Researcher: The target is a bacterial IS630 family transposase.

Target sequence: MVTAERERLTRPRRLRLLFQDEARFGRISELYRCWAPPGSRPACPQQLVREAVYVFAAVSPSDGRLVAAIEPKADTATMSRFLELTAHAFPDERLIMVLDGAGWHVAKALAVPDHLRLVRQPPYSPELNPVERLWLALRQQYFANRMFATLGAVTDQLKMATEELAANPGTVRSLTLFPWIELCVL

Starting minibinder sequence: MLSKAEKKARALLLIARIGDILGDDDKAEKYLRLFEEYIKKHPIGPEVRRVLLRWAREFRRRRRR

Here is the predicted structure of the unmutated complex.
Amino acid sequence: MVTAERERLTRPRRLRLLFQDEARFGRISELYRCWAPPGSRPACPQQLVREAVYVFAAVSPSDGRLVAAIEPKADTATMSRFLELTAHAFPDERLIMVLDGAGWHVAKALAVPDHLRLVRQPPYSPELNPVERLWLALRQQYFANRMFATLGAVTDQLKMATEELAANPGTVRSLTLFPWIELCVL
Amino acid sequence: MLSKAEKKARALLLIARIGDILGDDDKAEKYLRLFEEYIKKHPIGPEVRRVLLRWAREFRRRRRR
């Protein structure tokens, strides 16, 4: 009993700062500001369908740790499972997860693990979320100029891409550790 | 769509919020004051200014400082 109380009093007070976001990936990469000359056509115009999968990601910019999950939907149940997955990845730390999704904070069914606290970003702050840099990297490095025959192919590509990023925390750190985030963790 | 000034103002607020959550009262107060000074001196769109000032006031109220 005394030993357990001493361990509770000396438990790491380490706080881990995480940033969370989700993004939608379809069978055809987004044609952002793409212009086709007259007389040319996109390879698959009928493939601009609304089918997509979602990637949930939480990043720890200080050390480049990345937790990702690929899901068919972005809803409260999916978010609750993602929060549990994230909590299991960091079982001995107190987690502060910064996000910009106000909808998740009003969902009463959202299950938030005991050692994880959600914090909303200030209004009009999507570009402050370092996970946006992961989305940009994913789209540019793994999805640019690609079309996928099925959502299964999209899922496979996302799995490969997220696993590769997760195996390279130095790269993730370099993409996500913004100067202002350094001020938070020092 | 947001200017560099608007981005920095929001970053100052988020640093203050994170400092508060981490239990670093000095960081929280420092960056909240930096935000308040920054927003006076730099061009912030009127709608963004109003929203950020409201957020900052709610944050100060919760800190009771």

Modeller: All structures and changes in binding here are computed, with no measurement to confirm them.

Researcher: What does L22→M in the binder's first helix do?

Modeller: Predicted binding is stronger, so this variant becomes the current lead. Like leucine, methionine rests against the target's strand residues L15 and I96, while binder I18 gains a contact with target V98. The more flexible side chain may let the helix settle better onto this hydrophobic surface.

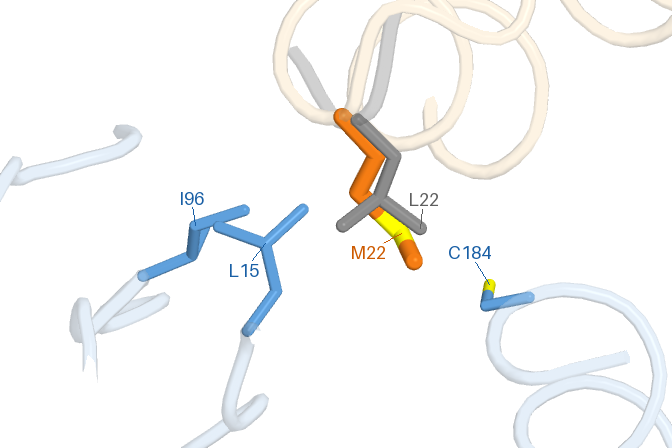
L22→M beside target L15, I96 and C184, with the old side chain gray, the new one orange and target residues blue. Throughout, dashed lines are the polar contacts of just the one model drawn; the description keeps to bonds found in a majority of the models.

Researcher: What about L14→Y in the first helix with W55→N in the third?

Modeller: Computed binding goes down, and neither is kept. Tyrosine retains leucine's contacts with target P122 and W180 and adds V98, Q121 and L128. Asparagine, however, loses tryptophan's hold on target R120, Q121 and P122. The binder also shifts, parting its I18 from target W180 and its V51 from P123, and breaking its K27 hydrogen bond to C184. Crowding at 14 or the missing ring at 55 could be responsible.

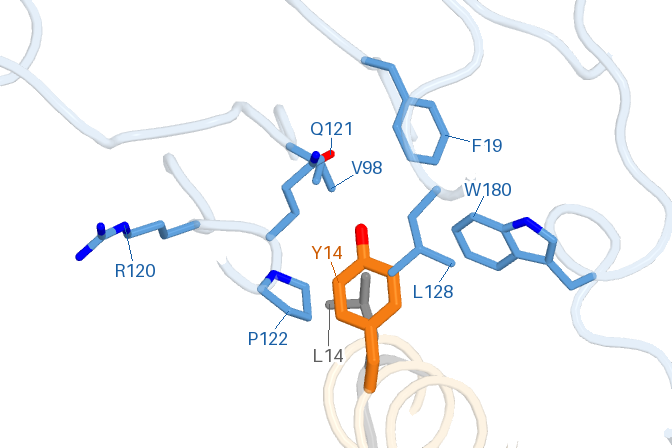
L14→Y among target residues including V98, Q121, P122, L128 and W180.

Researcher: And R10→Y in the first helix?

Modeller: It gives stronger predicted binding and joins the current lead. Arginine forms a salt bridge with target E127 and hydrogen bonds to S125 and the Y124 backbone. Tyrosine trades these for a hydrogen bond to the P123 backbone, lying along the target loop from P122 to S125 and reaching L128. Binder L2 also gains contact and a backbone hydrogen bond with target E127, and binder A11 meets W180. Broader coverage of the loop may outweigh the lost charge pair.

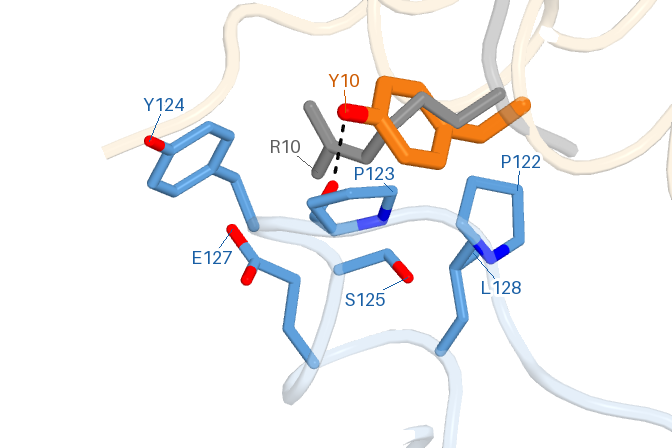
R10→Y beside target P122 through S125, E127 and L128.

Researcher: How does the binder fare with Y10→N and W55→Y together?

Modeller: Computed binding is essentially unchanged, so the current lead stays. Asparagine still touches target P122, S125 and L128 but lets go of P123 and Y124. At 55, tyrosine covers less than tryptophan, contacting target P122 and hydrogen bonding to the R120 backbone. Binder L14 gains target V98, while binder L2 loses E127. The gains and losses may cancel.

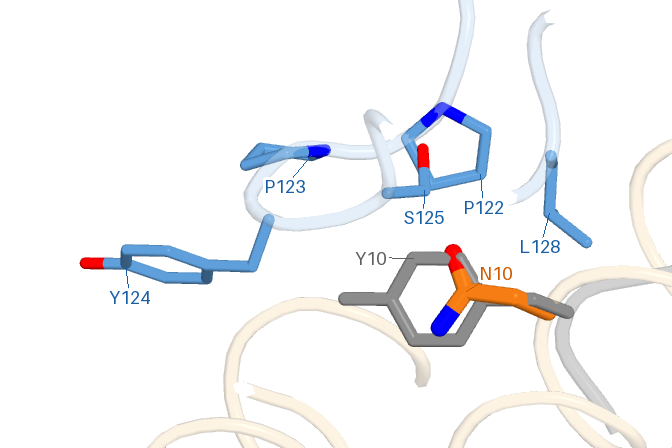
Y10→N beside target P122 through S125 and L128.

Researcher: Suppose Y10→N comes with K7→L, also in the first helix.

Modeller: Computed binding goes up, and both are carried forward. Lysine touches target E127, whereas leucine reaches L128 as well, a plausible hydrophobic match. Of tyrosine's partners, asparagine keeps only target P122 and S125. Elsewhere, binder L52 gains P122 and binder L2 again loses E127. The previous variant makes leucine a tempting explanation, but neither mutation appears alone.

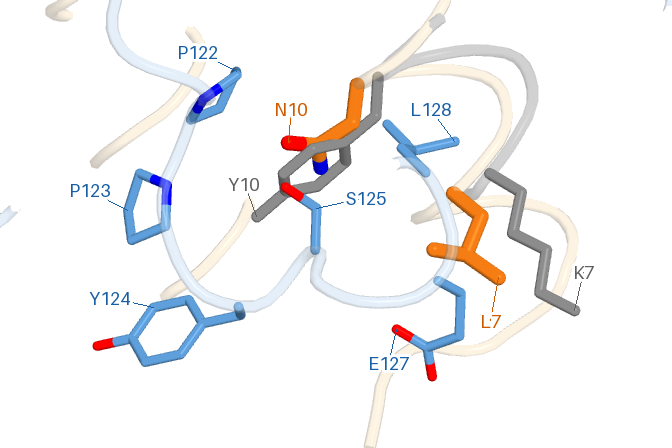
Y10→N and K7→L beside target P122 through S125, E127 and L128.

Researcher: What happens with A11→V in the first helix and V51→P in the third?

Modeller: Predicted binding is much weaker, and the pair is dropped. Valine at 11 meets the same target residues as alanine, L128 and W180, while proline at 51 loses the contact with target P123. Proline may distort the third helix, and branched valine may fit poorly in alanine's space, but their effects cannot be separated.

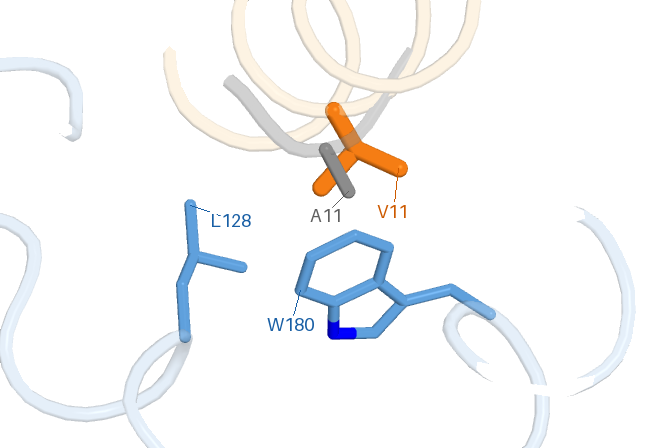
A11→V beside target L128 and W180.

Researcher: And V48→I in the third helix?

Modeller: Predicted binding holds about level, so valine stays. Isoleucine reaches target Y124, where valine has no consistent contact in the current lead. That small addition apparently contributes too little to matter.

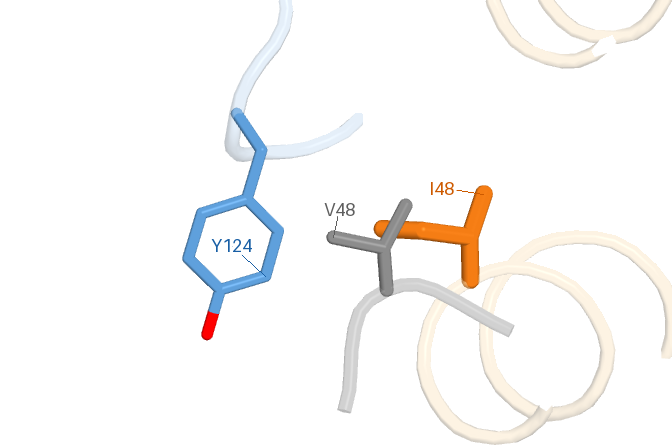
V48→I beside target Y124.

Researcher: What does L52→Y do, a turn along that helix?

Modeller: Computed binding goes down sharply, so leucine remains. Either side chain touches target P122, and the only contact lost is between binder I21 and target V119. The larger ring might disturb how the helices sit together, but the contacts hardly explain so large a drop.

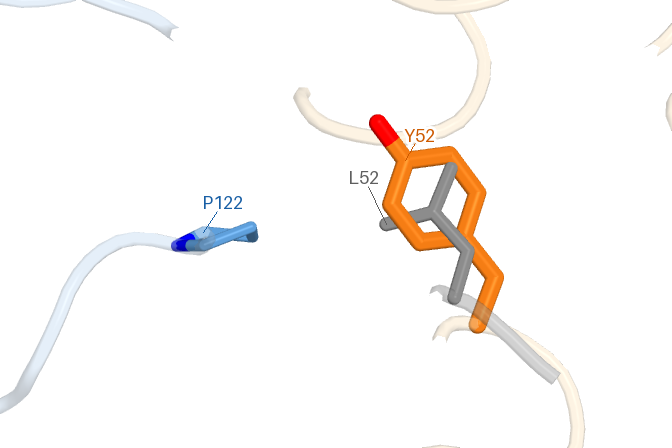
L52→Y beside target P122.

Researcher: How about R17→N and M22→F, both in the first helix?

Modeller: The pair makes predicted binding far weaker and is set aside. Arginine hydrogen bonds to the backbone of target R120, while the shorter asparagine only grazes V119 and R120. Phenylalanine keeps methionine's partners, target L15 and I96. The cost could come from the lost bond, from a rigid ring replacing a flexible chain, or from both.

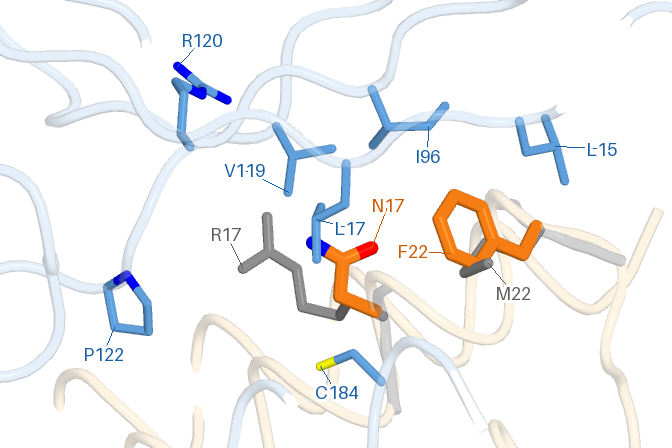
M22→F and R17→N among target residues including L15, I96, V119 and R120.

Researcher: What about W55→F by itself?

Modeller: There is no appreciable change in computed binding, and the current lead keeps tryptophan. Phenylalanine covers the same target stretch, R120 through P123, and binder N10 gains a hydrogen bond to target S125. A smaller aromatic ring seems sufficient against these prolines.

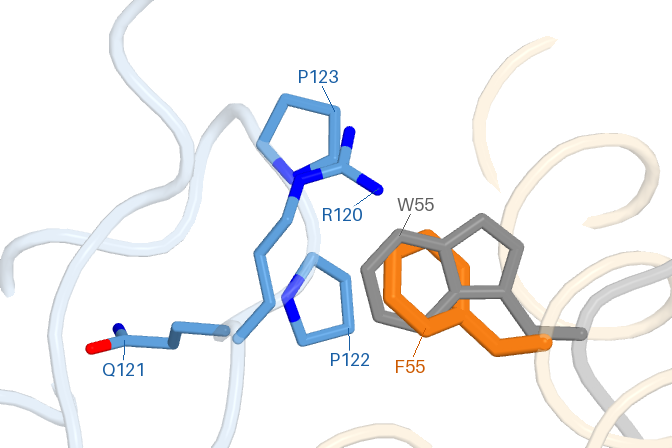
W55→F beside target R120, Q121, P122 and P123.

Researcher: In the second helix, what follows from K27→M with Y31→L?

Modeller: Computed binding goes down a long way, and both are discarded. Lysine hydrogen bonds to the backbone of target L183 and C184, near the end of a helix. Methionine touches C184, but its side chain cannot donate those bonds. Leucine loses tyrosine's contact with target L183, and binder I15 loses L183 too. Together the mutations appear to loosen this side of the interface.

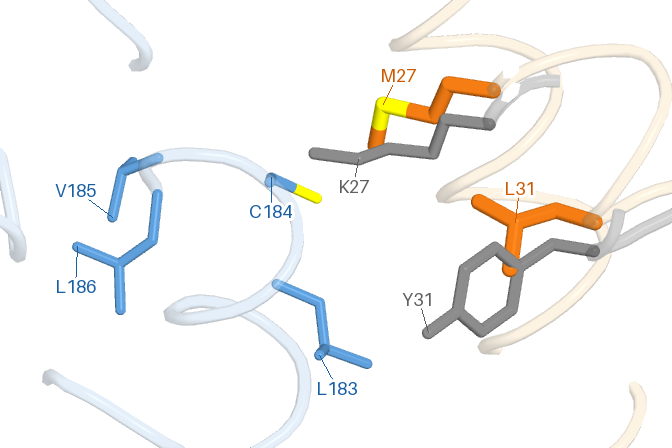
K27→M and Y31→L beside target L183, C184, V185 and L186.

Researcher: And M22→E with K27→Y?

Modeller: Predicted binding is much weaker, leaving the current lead as it is. Glutamate keeps target L15 and forms a salt bridge with R94, but gives up I96. Tyrosine touches target L186 in place of lysine's backbone bonds. Binder I18 exchanges target V98 and C184 for I96, binder Y31 loses L183, and binder E47 gains Y124. The new charge pair seemingly cannot offset the disturbed hydrophobic contacts and missing hydrogen bonds.

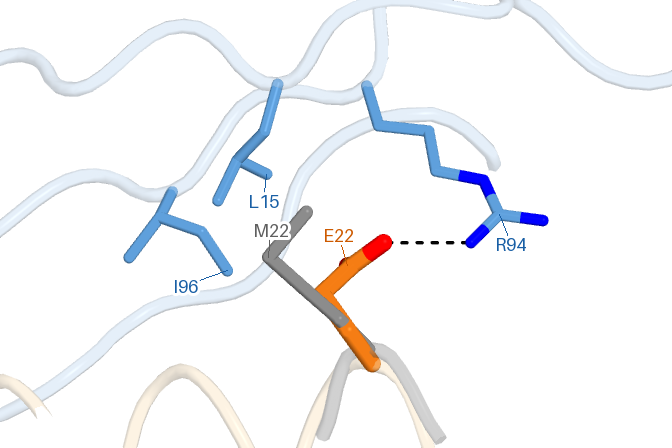
M22→E beside target L15, R94 and I96, with the old binder laid onto the new pose.

Researcher: What does L14→V do alone?

Modeller: It sends computed binding down steeply, so leucine is retained. Valine still meets target P122 and W180 but falls short of V98, and binder R17 loses its hydrogen bond to the target R120 backbone. Leucine's extra reach probably fills this hydrophobic site, and it also generally suits a helix better.

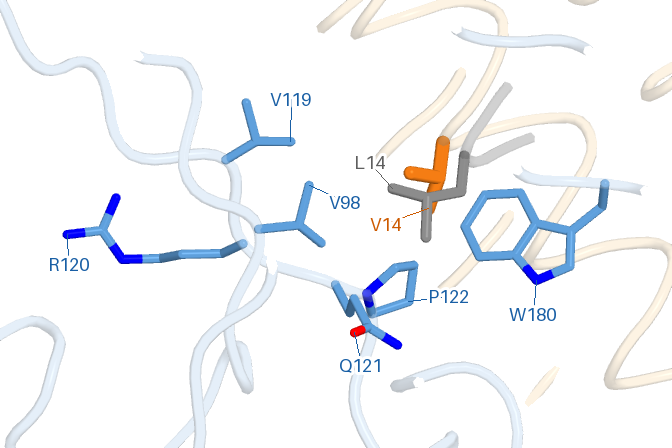
L14→V among target residues including V98, R120, P122 and W180.

Researcher: How about L2→I in the binder's opening loop, with V51→W?

Modeller: Predicted binding is weaker, and neither is adopted. Isoleucine touches target Y124 and S125 just as leucine does. Tryptophan adds target P122 to valine's contact with P123, but binder W55 loses R120. A bulky ring one turn from W55 may crowd it, though the mutation at 2 could also contribute.

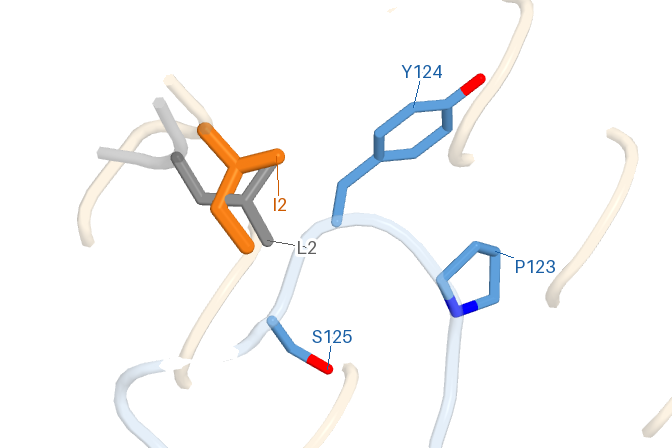
L2→I beside target P123, Y124 and S125.

Researcher: What comes of M22→I with W55→Y?

Modeller: Computed binding goes down, so the current lead stands. Isoleucine keeps target L15 but loses I96, and tyrosine retains only P122 from tryptophan's stretch of R120 through P123. Binder R17 also loses its bond to target R120, and binder I18 loses V98. Coverage thins at both sites, although the level result for the earlier variant containing W55→Y cautions against blaming tyrosine alone.

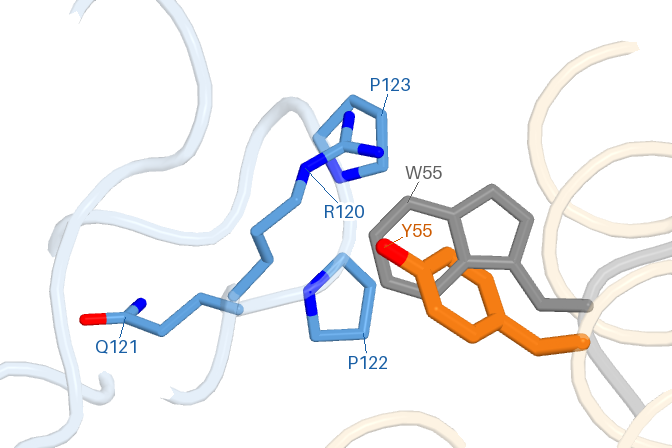
W55→Y beside target R120, Q121, P122 and P123.

Researcher: And L2→P in the opening loop, with I21→A in the first helix?

Modeller: Predicted binding is stronger, and both enter the current lead. Proline touches target E127 instead of Y124 and S125. Alanine keeps target I96, exchanges V119 for R117, and hydrogen bonds through its backbone to R94. Binder N10 gains hydrogen bonds to target S125 and the P123 backbone, and binder L13 meets P122. A smaller side chain may let the helix sit closer, while proline may steady the loop, but the credit cannot be divided.

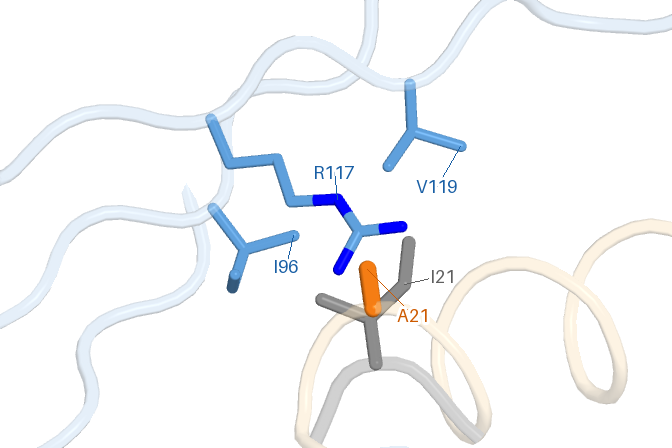
I21→A beside target I96, R117 and V119.

Researcher: Which design is best overall?

Modeller: That last variant, carrying L2→P, K7→L, R10→N, I21→A and L22→M. Its predicted binding is far stronger than the starting design's, and its interface is modelled with confidence.

Final sequence: MPSKAELKANALLLIARIGDAMGDDDKAEKYLRLFEEYIKKHPIGPEVRRVLLRWAREFRRRRRR

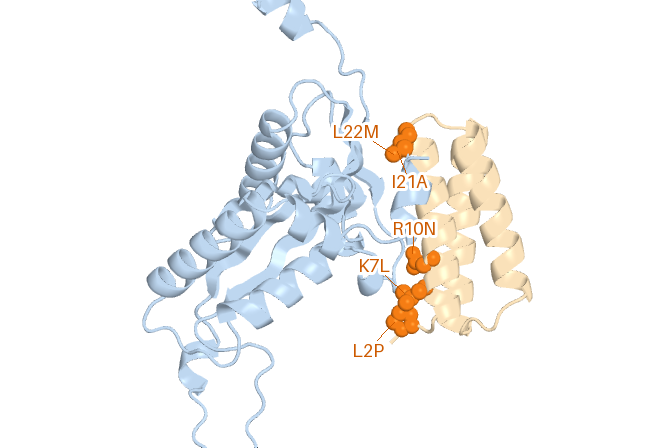
The final complex, with the target pale blue, the binder pale orange and side chains that differ from the start as orange spheres.

Researcher: What does this target want from a binder?

Modeller: The predictions favor a hydrophobic face on the first helix. Binder L14, I15 and I18 cover the target surface around V98, W180 and C184, with flexible methionine at 22 beside target L15. Leucine at 7, proline at 2 and alanine at 21 are favored too, though each has support only as part of a pair.

Around that face, the preferred design hydrogen bonds to the target backbone: binder N10 to P123, R17 to R120, and K27 to L183 and C184. Tyrosine also serves at 10. Binder Y31 lies against target L183, and on the third helix, valine at 51 and tryptophan or phenylalanine at 55 suit the target's proline-rich loop.

The clearest things to avoid are valine at 14 and tyrosine at 52, each of which greatly weakens predicted binding alone. Paired mutations also argue against removing the hydrogen bond donors at 17 and 27, losing the ring at 55, putting proline or tryptophan at 51, or replacing methionine at 22 with a ring, a branch or a charge. The predictions favor keeping the hydrophobic fit and backbone bonds intact over adding a contact or salt bridge at their expense.